# Side-chain changes in a minibinder for a Desulfobacca acetoxidans response regulator receiver protein

Target sequence: MPETIVIIDDEPDLLDLLKLILTEKTDYTILTTTDPKQALDWHREHHADVFISDLRMPQMEGIELLKLVKDLDPDTPFIIMTAFGTIESAVEAMRQGAFDYITKPFRKEQILMTINKAFNQRRKSQARA

Starting binder, 81 residues: MLERIAEALREEDELMAEYRRIIRERLAIYRAKGGEAGIKEFIEEVERALADVFDEVREQEKKIERLEREYERLVREGAAQ

Structure prediction before any mutation:
């Protein structure tokens, strides 16, 4: 089962928690990094099936990452994680082609539901190709 | 009215700090146990520890939404006068 999720956030503890949850609840391959450039390197080597990214990161804004990921593979769903006070930035990311956004903090059911929707969309896009 | 919205957003930031603190503390406990076959128990414990935070965040988000609707109404009413 090679379907892959890449998750980017500048908080390593959140990444560790998400990796534990998703590994327990799914059969997806879960790649986590605090470095958006590392995430792009992974995507260039093997197009990830789903991206999940924080919007505000020191090295690269999440909207910039979104554009680069979509340039490599327009069918890759990109999910935004954002704080409630920055929802306006998430709305702009939706205009730029993000699949969905979720606000932090979130329950595990919210992330699992959003991921399931993203994979359904990805599979539909890949079947048409 | 904008000051009330700003205060509510600061309170939301405090809940985010609590969320991060709880995650850090629970991960530290899990790592100290060597990450043995307790992943399901760990996830359940984290969700239980975060339960109050999730409820408070939901209530805070409702509060912010109400304040934003009230602000928008006042702006429309001022423009109509």
């Amino acid at each position: 089962m090679p379907e892959t999720i890449v998750i980017i956030d500048d908080e390593p503890d959140l990444l560790d928690l998400l990796k534990l949850i998703l590994t327990e609840k799914t059969d997806y391959t879960i790649l986590t990094t605090t470095d958006p450039k590392q995430a792009l390197d992974w995507h260039r080597e093997h197009h990830a099936d789903v991206f999940i990214s924080d919007l505000r990161m020191p090295q690269m804004e999440g909207i910039e990452l979104l554009k680069l990921v979509k340039d490599l593979d327009p069918d890759t769903p990109f999910i935004i994680m954002t704080a409630f006070g920055t929802i306006e930035s998430a709305v702009e990311a939706m205009r730029q082609g993000a699949f969905d956004y979720i606000t932090k903090p979130f329950r595990k059911e919210q992330i699992l539901m959003t991921i399931n929707k993203a994979f359904n969309q990805r599979r539909k896009s890949q079947a048409r190709a | 009215m904008l000051e009330r919205i700003a205060e509510a957003l600061r309170e939301e930031d405090e809940l985010m700090a609590e969320y991060r603190r709880i995650i850090r503390e629970r991960l530290a406990i899990y790592r100290a146990k060597g990450g043995e076959a307790g992943i399901k128990e760990f996830i359940e414990e984290v969700e239980r520890a975060l339960a109050d935070v999730f409820d408070e965040v939901r209530e805070q988000e409702k509060k912010i939404e109400r304040l934003e609707r009230e602000y928008e109404r006042l702006v429309r009413e001022g423009a109509a006068q």

The site on the receiver protein has a helical side, where Leu14, Leu17, Leu20 and Ile21 lie among the acidic Asp13, Asp16 and Glu24. It also takes in loops carrying Phe84 and Lys104 through Arg107, followed by Lys108 and Glu109. The binder lays two helices across this surface.

All structures and binding effects here are computed, not observed. Each trial is compared with the best design so far, called the working design.

## Trial 1: leucine 27 to tryptophan, tyrosine 30 to glutamate

This pair sharply weakens predicted affinity. In the binder's first helix, Leu27 rests against target Asp13 and Asp16, and Tyr30 covers target Leu20. The variant has no reliable docked structure. Added bulk, or a new acid near an acidic surface, could be responsible.

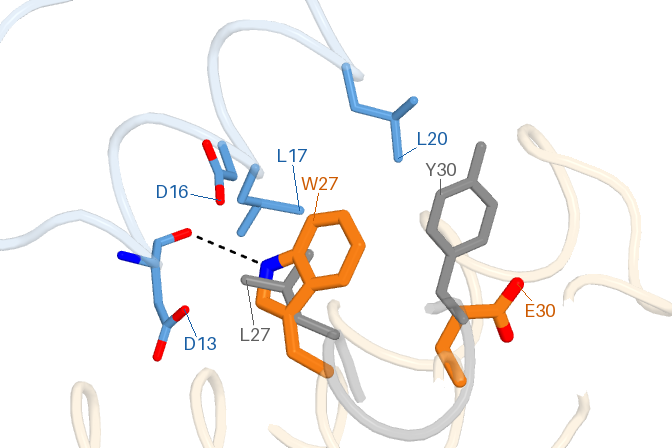
Leucine 27 to tryptophan and tyrosine 30 to glutamate near target Asp13, Asp16, Leu17 and Leu20, with old side chains gray, new ones orange and target residues blue. Each close-up shows one of several predicted models, with close polar atoms joined by dashes; the text counts only contacts that most of the models share.

## Trial 2: glutamate 12 to lysine

Introduce this lysine and you get essentially no shift in predicted binding. Both side chains lie against target Phe84 from the first helix, suggesting that their aliphatic stems matter more than their charge. Glu12 stays.

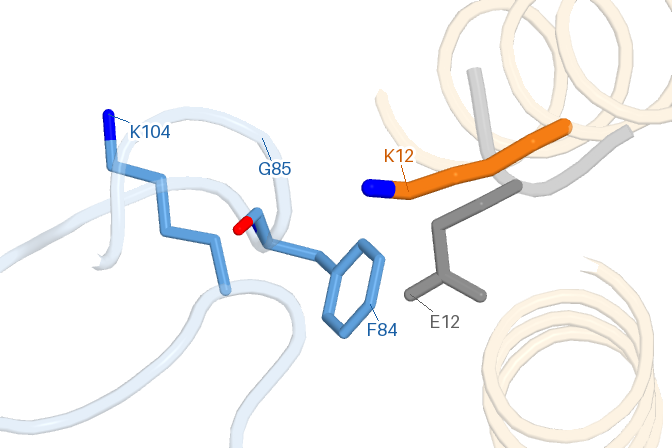
Glutamate 12 to lysine beside target Phe84, Gly85 and Lys104.

## Trial 3: isoleucine 39 to arginine

This change tightens the binder's modelled hold. Ile39, in the second helix, only touches target Glu24. Arginine forms a salt bridge with it and also reaches target Leu20, so a long stem with a positive tip seems to suit this mixed patch. Arg39 joins the working design.

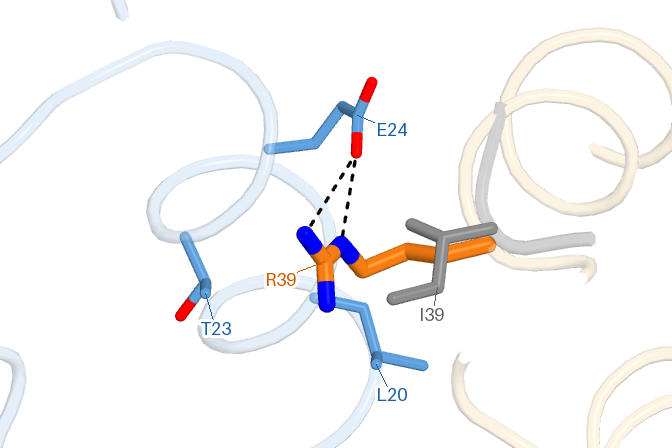
Isoleucine 39 to arginine beside target Leu20, Thr23 and Glu24.

## Trial 4: isoleucine 23 to valine, arginine 39 to lysine

Together these make predicted binding little different. The shorter Val23 keeps target Leu17 but loses Asp13. Lys39 still lies along target Leu20 and Glu24, trading the salt bridge for a hydrogen bond to Thr23. Neither is carried forward.

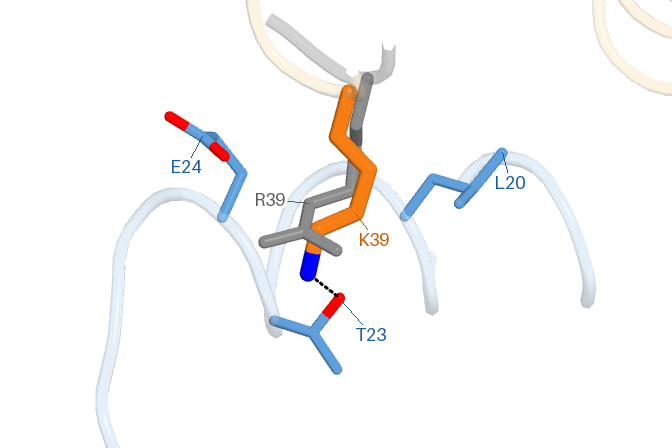
Arginine 39 to lysine beside target Leu20, Thr23 and Glu24.

## Trial 5: methionine 16 to phenylalanine, glutamate 47 to arginine

This variant shows greatly reduced predicted binding, and its placement is uncertain. Binder Met16 normally fits against target Lys104 and Pro105, while Glu47 hydrogen-bonds to the backbone of target Lys108. A rigid ring may fit poorly, or arginine may be repelled by Lys108.

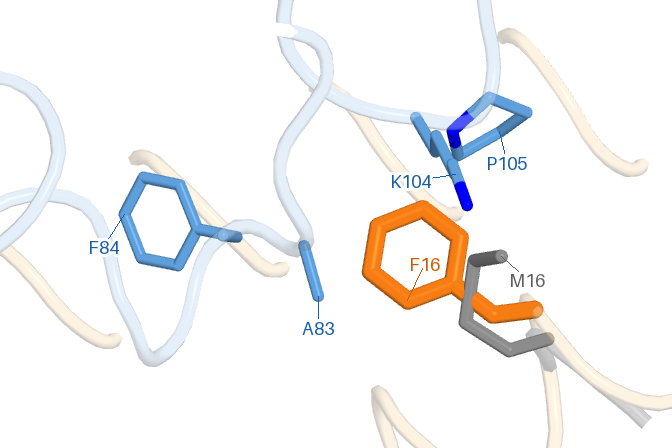
Methionine 16 to phenylalanine, overlaid on the earlier design's pose, near target Ala83, Phe84, Lys104 and Pro105.

## Trial 6: arginine 39 to aspartate, phenylalanine 54 to tryptophan

Predicted affinity falls steeply with this pair. Asp39 loses the salt bridge and hardly reaches target Leu20 or Glu24. In the second helix, Trp54 keeps phenylalanine's contacts with target Pro105, Phe106 and Arg107, adding a hydrogen bond to the Pro105 backbone. The acid near Glu24 is the likelier problem, though it is not tested alone.

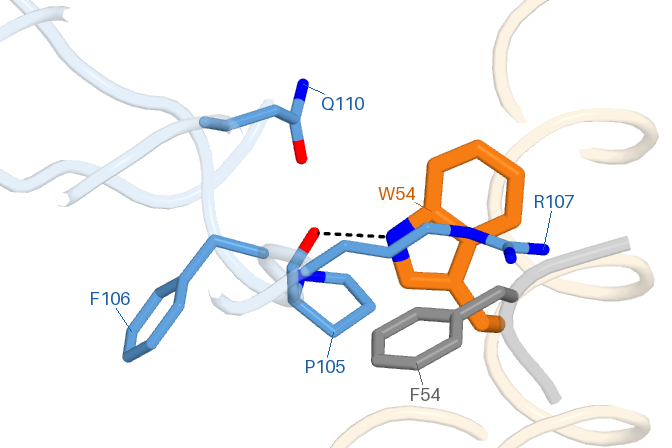
Phenylalanine 54 to tryptophan beside target Pro105, Phe106, Arg107 and Gln110.

## Trial 7: tyrosine 19 to glutamine, lysine 40 to arginine, phenylalanine 54 to asparagine

Make these changes and you get a large decline in predicted binding, with no dependable pose. Binder Tyr19 and Phe54 both sit against target Pro105, and Lys40 touches target Glu24. Replacing both rings with polar amides probably costs more than the conservative swap at 40.

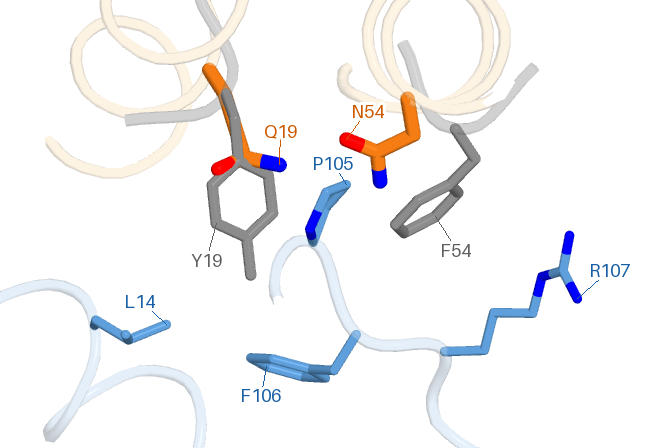
Phenylalanine 54 to asparagine and tyrosine 19 to glutamine near target Leu14, Pro105, Phe106 and Arg107.

## Trial 8: arginine 24 to glutamine, arginine 39 to proline, phenylalanine 54 to tyrosine

These leave the modelled hold much looser. The binder gives up its salt bridges from Arg24 to target Asp13 and from Arg39 to target Glu24, and proline may also disturb the helix. Tyr54 preserves the ring's contacts and hydrogen-bonds to the target's Phe106 backbone, so it looks the least suspect.

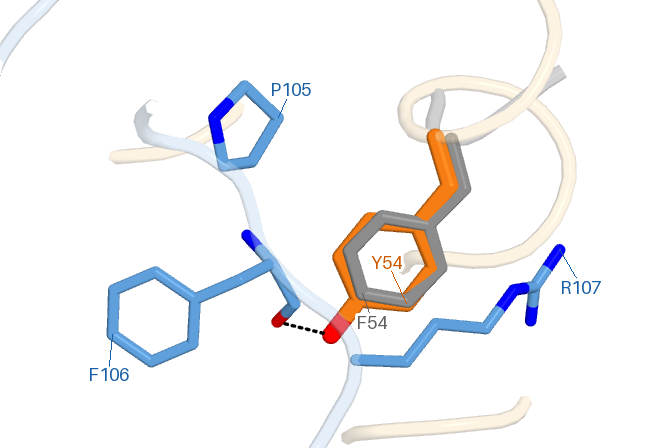
Phenylalanine 54 to tyrosine beside target Pro105, Phe106 and Arg107.

## Trial 9: arginine 39 to aspartate, phenylalanine 54 to glutamate

The two acids make predicted binding far weaker. Asp39 again falls away from target Leu20 and Glu24. Glu54 keeps only target Pro105, losing Phe106 and Arg107, so even beside an arginine an acid seems a poor substitute for the ring.

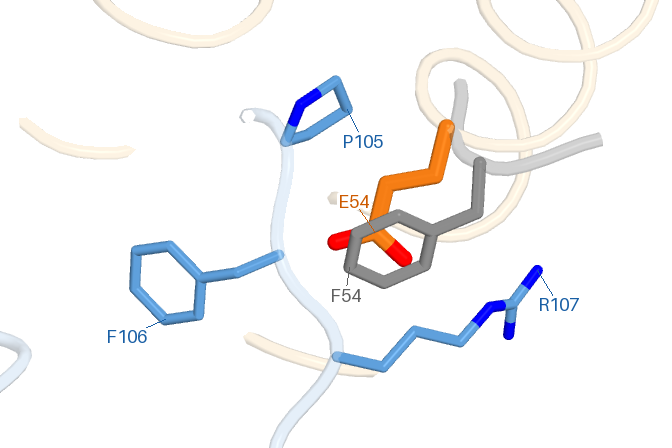
Phenylalanine 54 to glutamate beside target Pro105, Phe106 and Arg107.

## Trial 10: arginine 39 to aspartate, glutamate 47 to glutamine

This variant shows much poorer computed binding. Asp39 touches target Glu24, acid against acid, and loses Leu20. Gln47 stays on target Lys108 but drops the backbone hydrogen bond. Asp39 has now accompanied large losses with different partners, which points toward it without clearing Gln47.

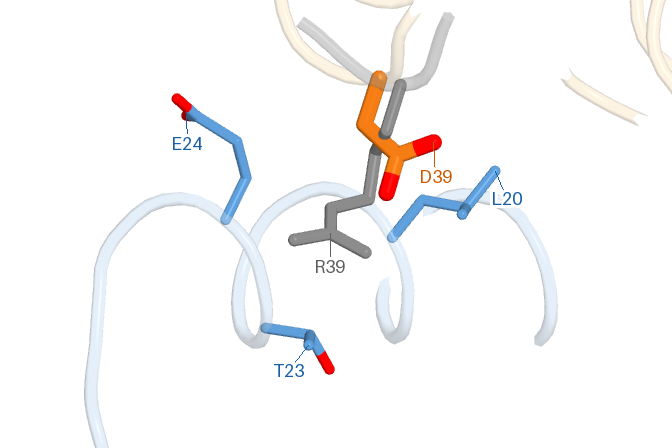
Arginine 39 to aspartate beside target Leu20, Thr23 and Glu24.

## Trial 11: glutamate 68 to arginine

This change leaves predicted affinity about as it is. Glu68, far along the second helix, has no lasting target contact, whereas arginine forms a salt bridge with target Glu88. Such a peripheral pair may gain little over contact with water. It is not kept.

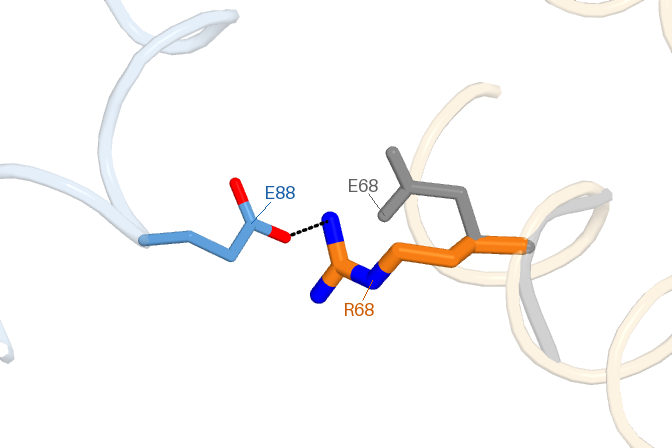
Glutamate 68 to arginine beside target Glu88.

## Trial 12: valine 57 to alanine, glutamate 68 to arginine

Introduce these together and predicted binding improves. Ala57 still touches target Pro105, and Arg68 now hydrogen-bonds to the target's Gly85 backbone. Binder Glu12 also gains hydrogen bonds to the Phe84 and Gly85 backbone. Since Arg68 alone is neutral, the smaller residue at 57 may let the helices settle against this loop, though it could need Arg68 to do so. Both are carried forward.

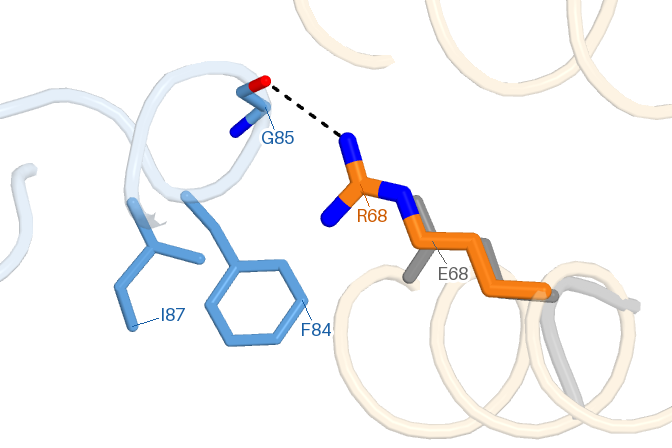
Glutamate 68 to arginine beside target Phe84, Gly85 and Ile87.

## Trial 13: arginine 31 to alanine, phenylalanine 54 to asparagine, arginine 68 to proline

This set loosens the modelled hold greatly. Ala31 cannot make arginine's salt bridges to target Asp13 and Asp16. Asn54 hydrogen-bonds with target Arg107 but leaves Pro105 and Phe106. Pro68 exchanges the bond to target Gly85 for contact with Ile87. Any of these could contribute.

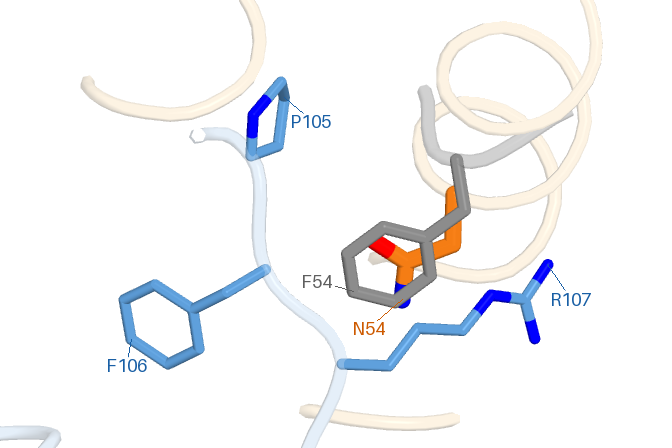
Phenylalanine 54 to asparagine beside target Pro105, Phe106 and Arg107.

## Trial 14: glutamate 12 to alanine

Alanine here makes predicted binding much the same. The hydrogen bonds to the target's Phe84 and Gly85 backbone go, but Ala12 still touches Phe84, as binder Leu15 and Met16 now do. Those bonds appear dispensable, perhaps because the neighbors compensate. Glu12 stays.

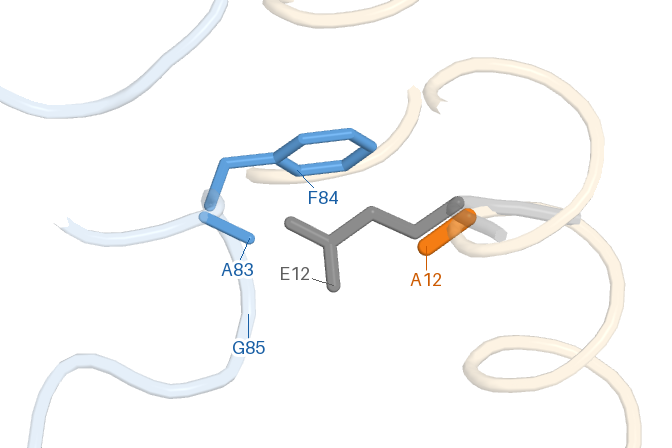
Glutamate 12 to alanine beside target Ala83, Phe84 and Gly85.

## Trial 15: tyrosine 19 to valine

The valine variant shows far weaker predicted binding. From the first helix, Tyr19 spans target Leu14 and Pro105. Valine reaches only Pro105, and binder Val53 loses its own contact with that proline. This single change suggests that being hydrophobic is not enough here: the position needs the ring's size and reach.

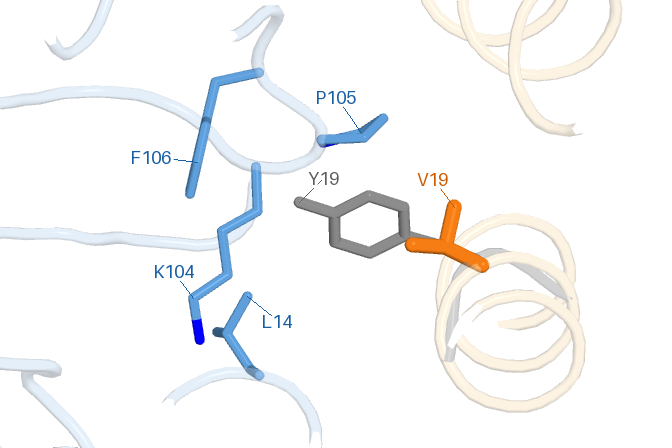
Tyrosine 19 to valine beside target Leu14, Lys104, Pro105 and Phe106.

## Trial 16: alanine 37 to isoleucine, glutamine 60 to isoleucine, glutamate 65 to arginine

These changes improve predicted affinity. Binder positions 37, in a loop, and 60, in the second helix, make no steady target contact before or after. Arg65 lies against target Phe84 as glutamate did. Arginine can pair well with an aromatic ring, but the contacts do not clearly explain the gain. All three join the working design.

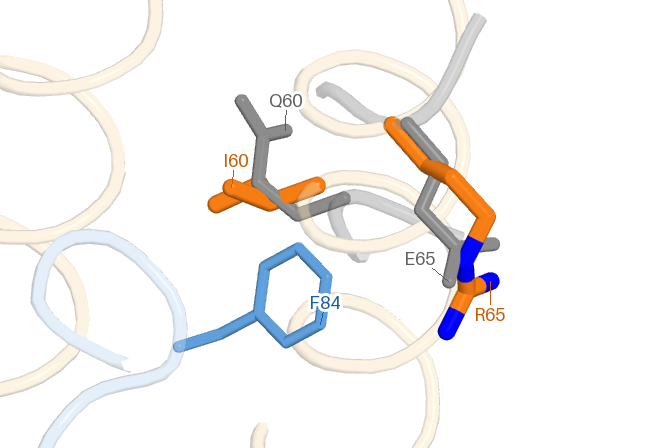
Glutamate 65 to arginine and glutamine 60 to isoleucine, shown with target Phe84.

## Trial 17: tyrosine 19 to glutamate, arginine 39 to tyrosine, glutamate 47 to aspartate

Combine these and you get a decline in predicted binding. Glu19 keeps target Pro105 but loses Leu14, as valine did. Tyr39 touches target Ile21 and Glu24, giving up Leu20, Thr23 and the salt bridge. Asp47 swaps the backbone hydrogen bond for a salt bridge with target Lys108. The missing ring at 19 is a plausible cause.

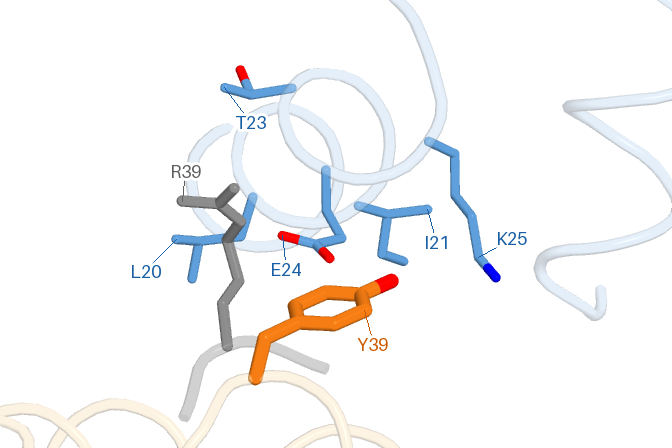
Arginine 39 to tyrosine beside target Leu20, Ile21, Thr23, Glu24 and Lys25.

## Trial 18: isoleucine 43 to leucine, glutamate 47 to lysine

This pair leaves the modelled hold looser. Leu43 keeps target Ile21 and Glu24 but trades Lys108 for Leu20. Lys47 also loses target Lys108 and only grazes Glu109. Removing the like-charge pairing with Glu109 apparently does not repay the lost grip on Lys108.

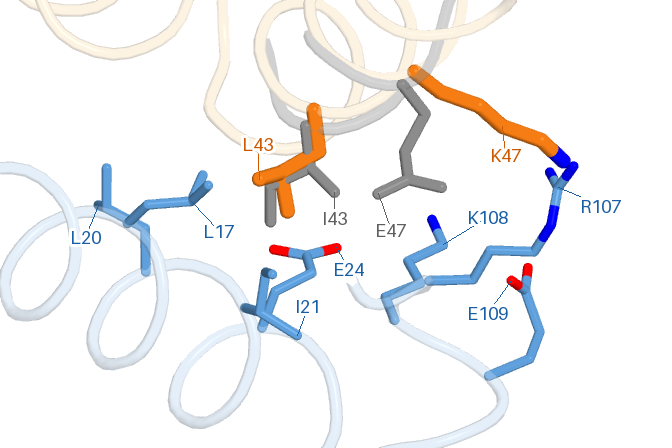
Isoleucine 43 to leucine and glutamate 47 to lysine near target Leu17, Leu20, Ile21, Glu24, Arg107, Lys108 and Glu109.

## Trial 19: arginine 39 to leucine, phenylalanine 54 to tyrosine, glutamate 61 to alanine

Together these make no real difference to predicted binding. Leu39 covers target Leu20 and Glu24 without a salt bridge. Tyr54 keeps the ring's contacts and adds its bond to the target's Phe106 backbone, while Ala61 still touches target Phe84. Each may be tolerated, or gains may offset losses. None is kept.

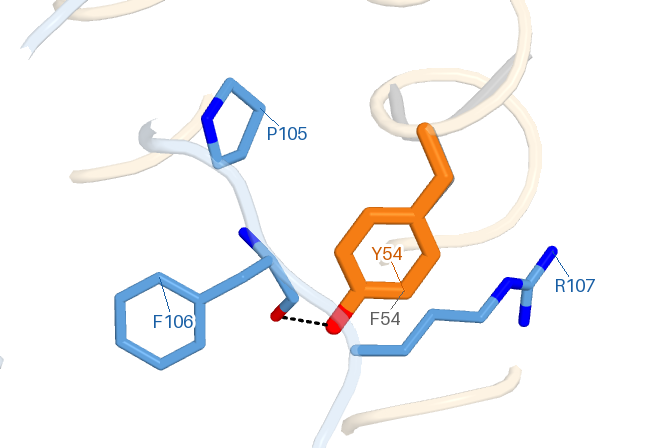
Phenylalanine 54 to tyrosine beside target Pro105, Phe106 and Arg107.

## The final design

The best design overall comes from trial 16: MLERIAEALREEDELMAEYRRIIRERLAIYRAKGGEIGRKEFIEEVERALADVFDEAREIEKKIRRLRREYERLVREGAAQ

It differs from the start at Ile37, Arg39, Ala57, Ile60, Arg65 and Arg68. Its predicted binding is far stronger, and its interface is modelled with confidence.

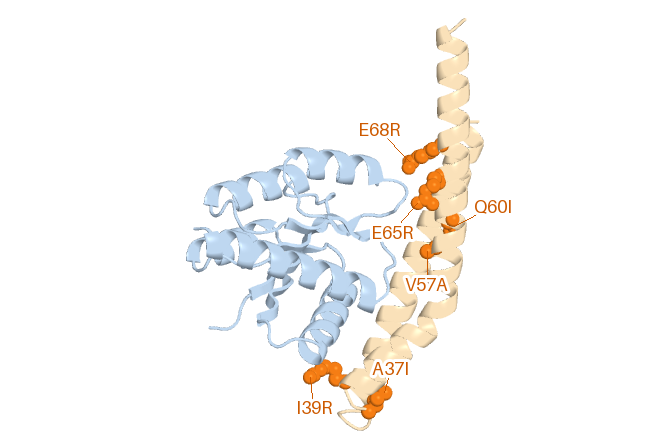
The final complex, with the target pale blue, the binder pale orange and side chains that differ from the start as orange spheres.

## What this target wants from a binder

The predictions favor aromatic rings around target Pro105. Binder Tyr19, bridging to target Leu14, has the clearest support. Position 54 seems to want phenylalanine or tyrosine along target Pro105 to Arg107, although it was only changed in combinations. Nearby, a small Ala57 is favored alongside Arg68.

On the target's helical side, the favored design covers Leu17, Leu20 and Ile21 with binder Ile23, Tyr30, Phe42, Ile43 and Val46, and meets the acids with Arg24, Arg31 and Arg39. Position 39 seems to do best reaching both target Leu20 and Glu24. Arginine beats isoleucine there, while lysine and leucine hold level in combinations. Binder Glu47 is worth keeping against target Lys108, and position 12 is forgiving.

The predictions argue against small or polar replacements for the rings at 19 and 54, aspartate at 39, positive charge at 47 and proline in the second helix, though only the case against shrinking Tyr19 rests on a single change. An extra salt bridge at the rim does not by itself promise better predicted binding.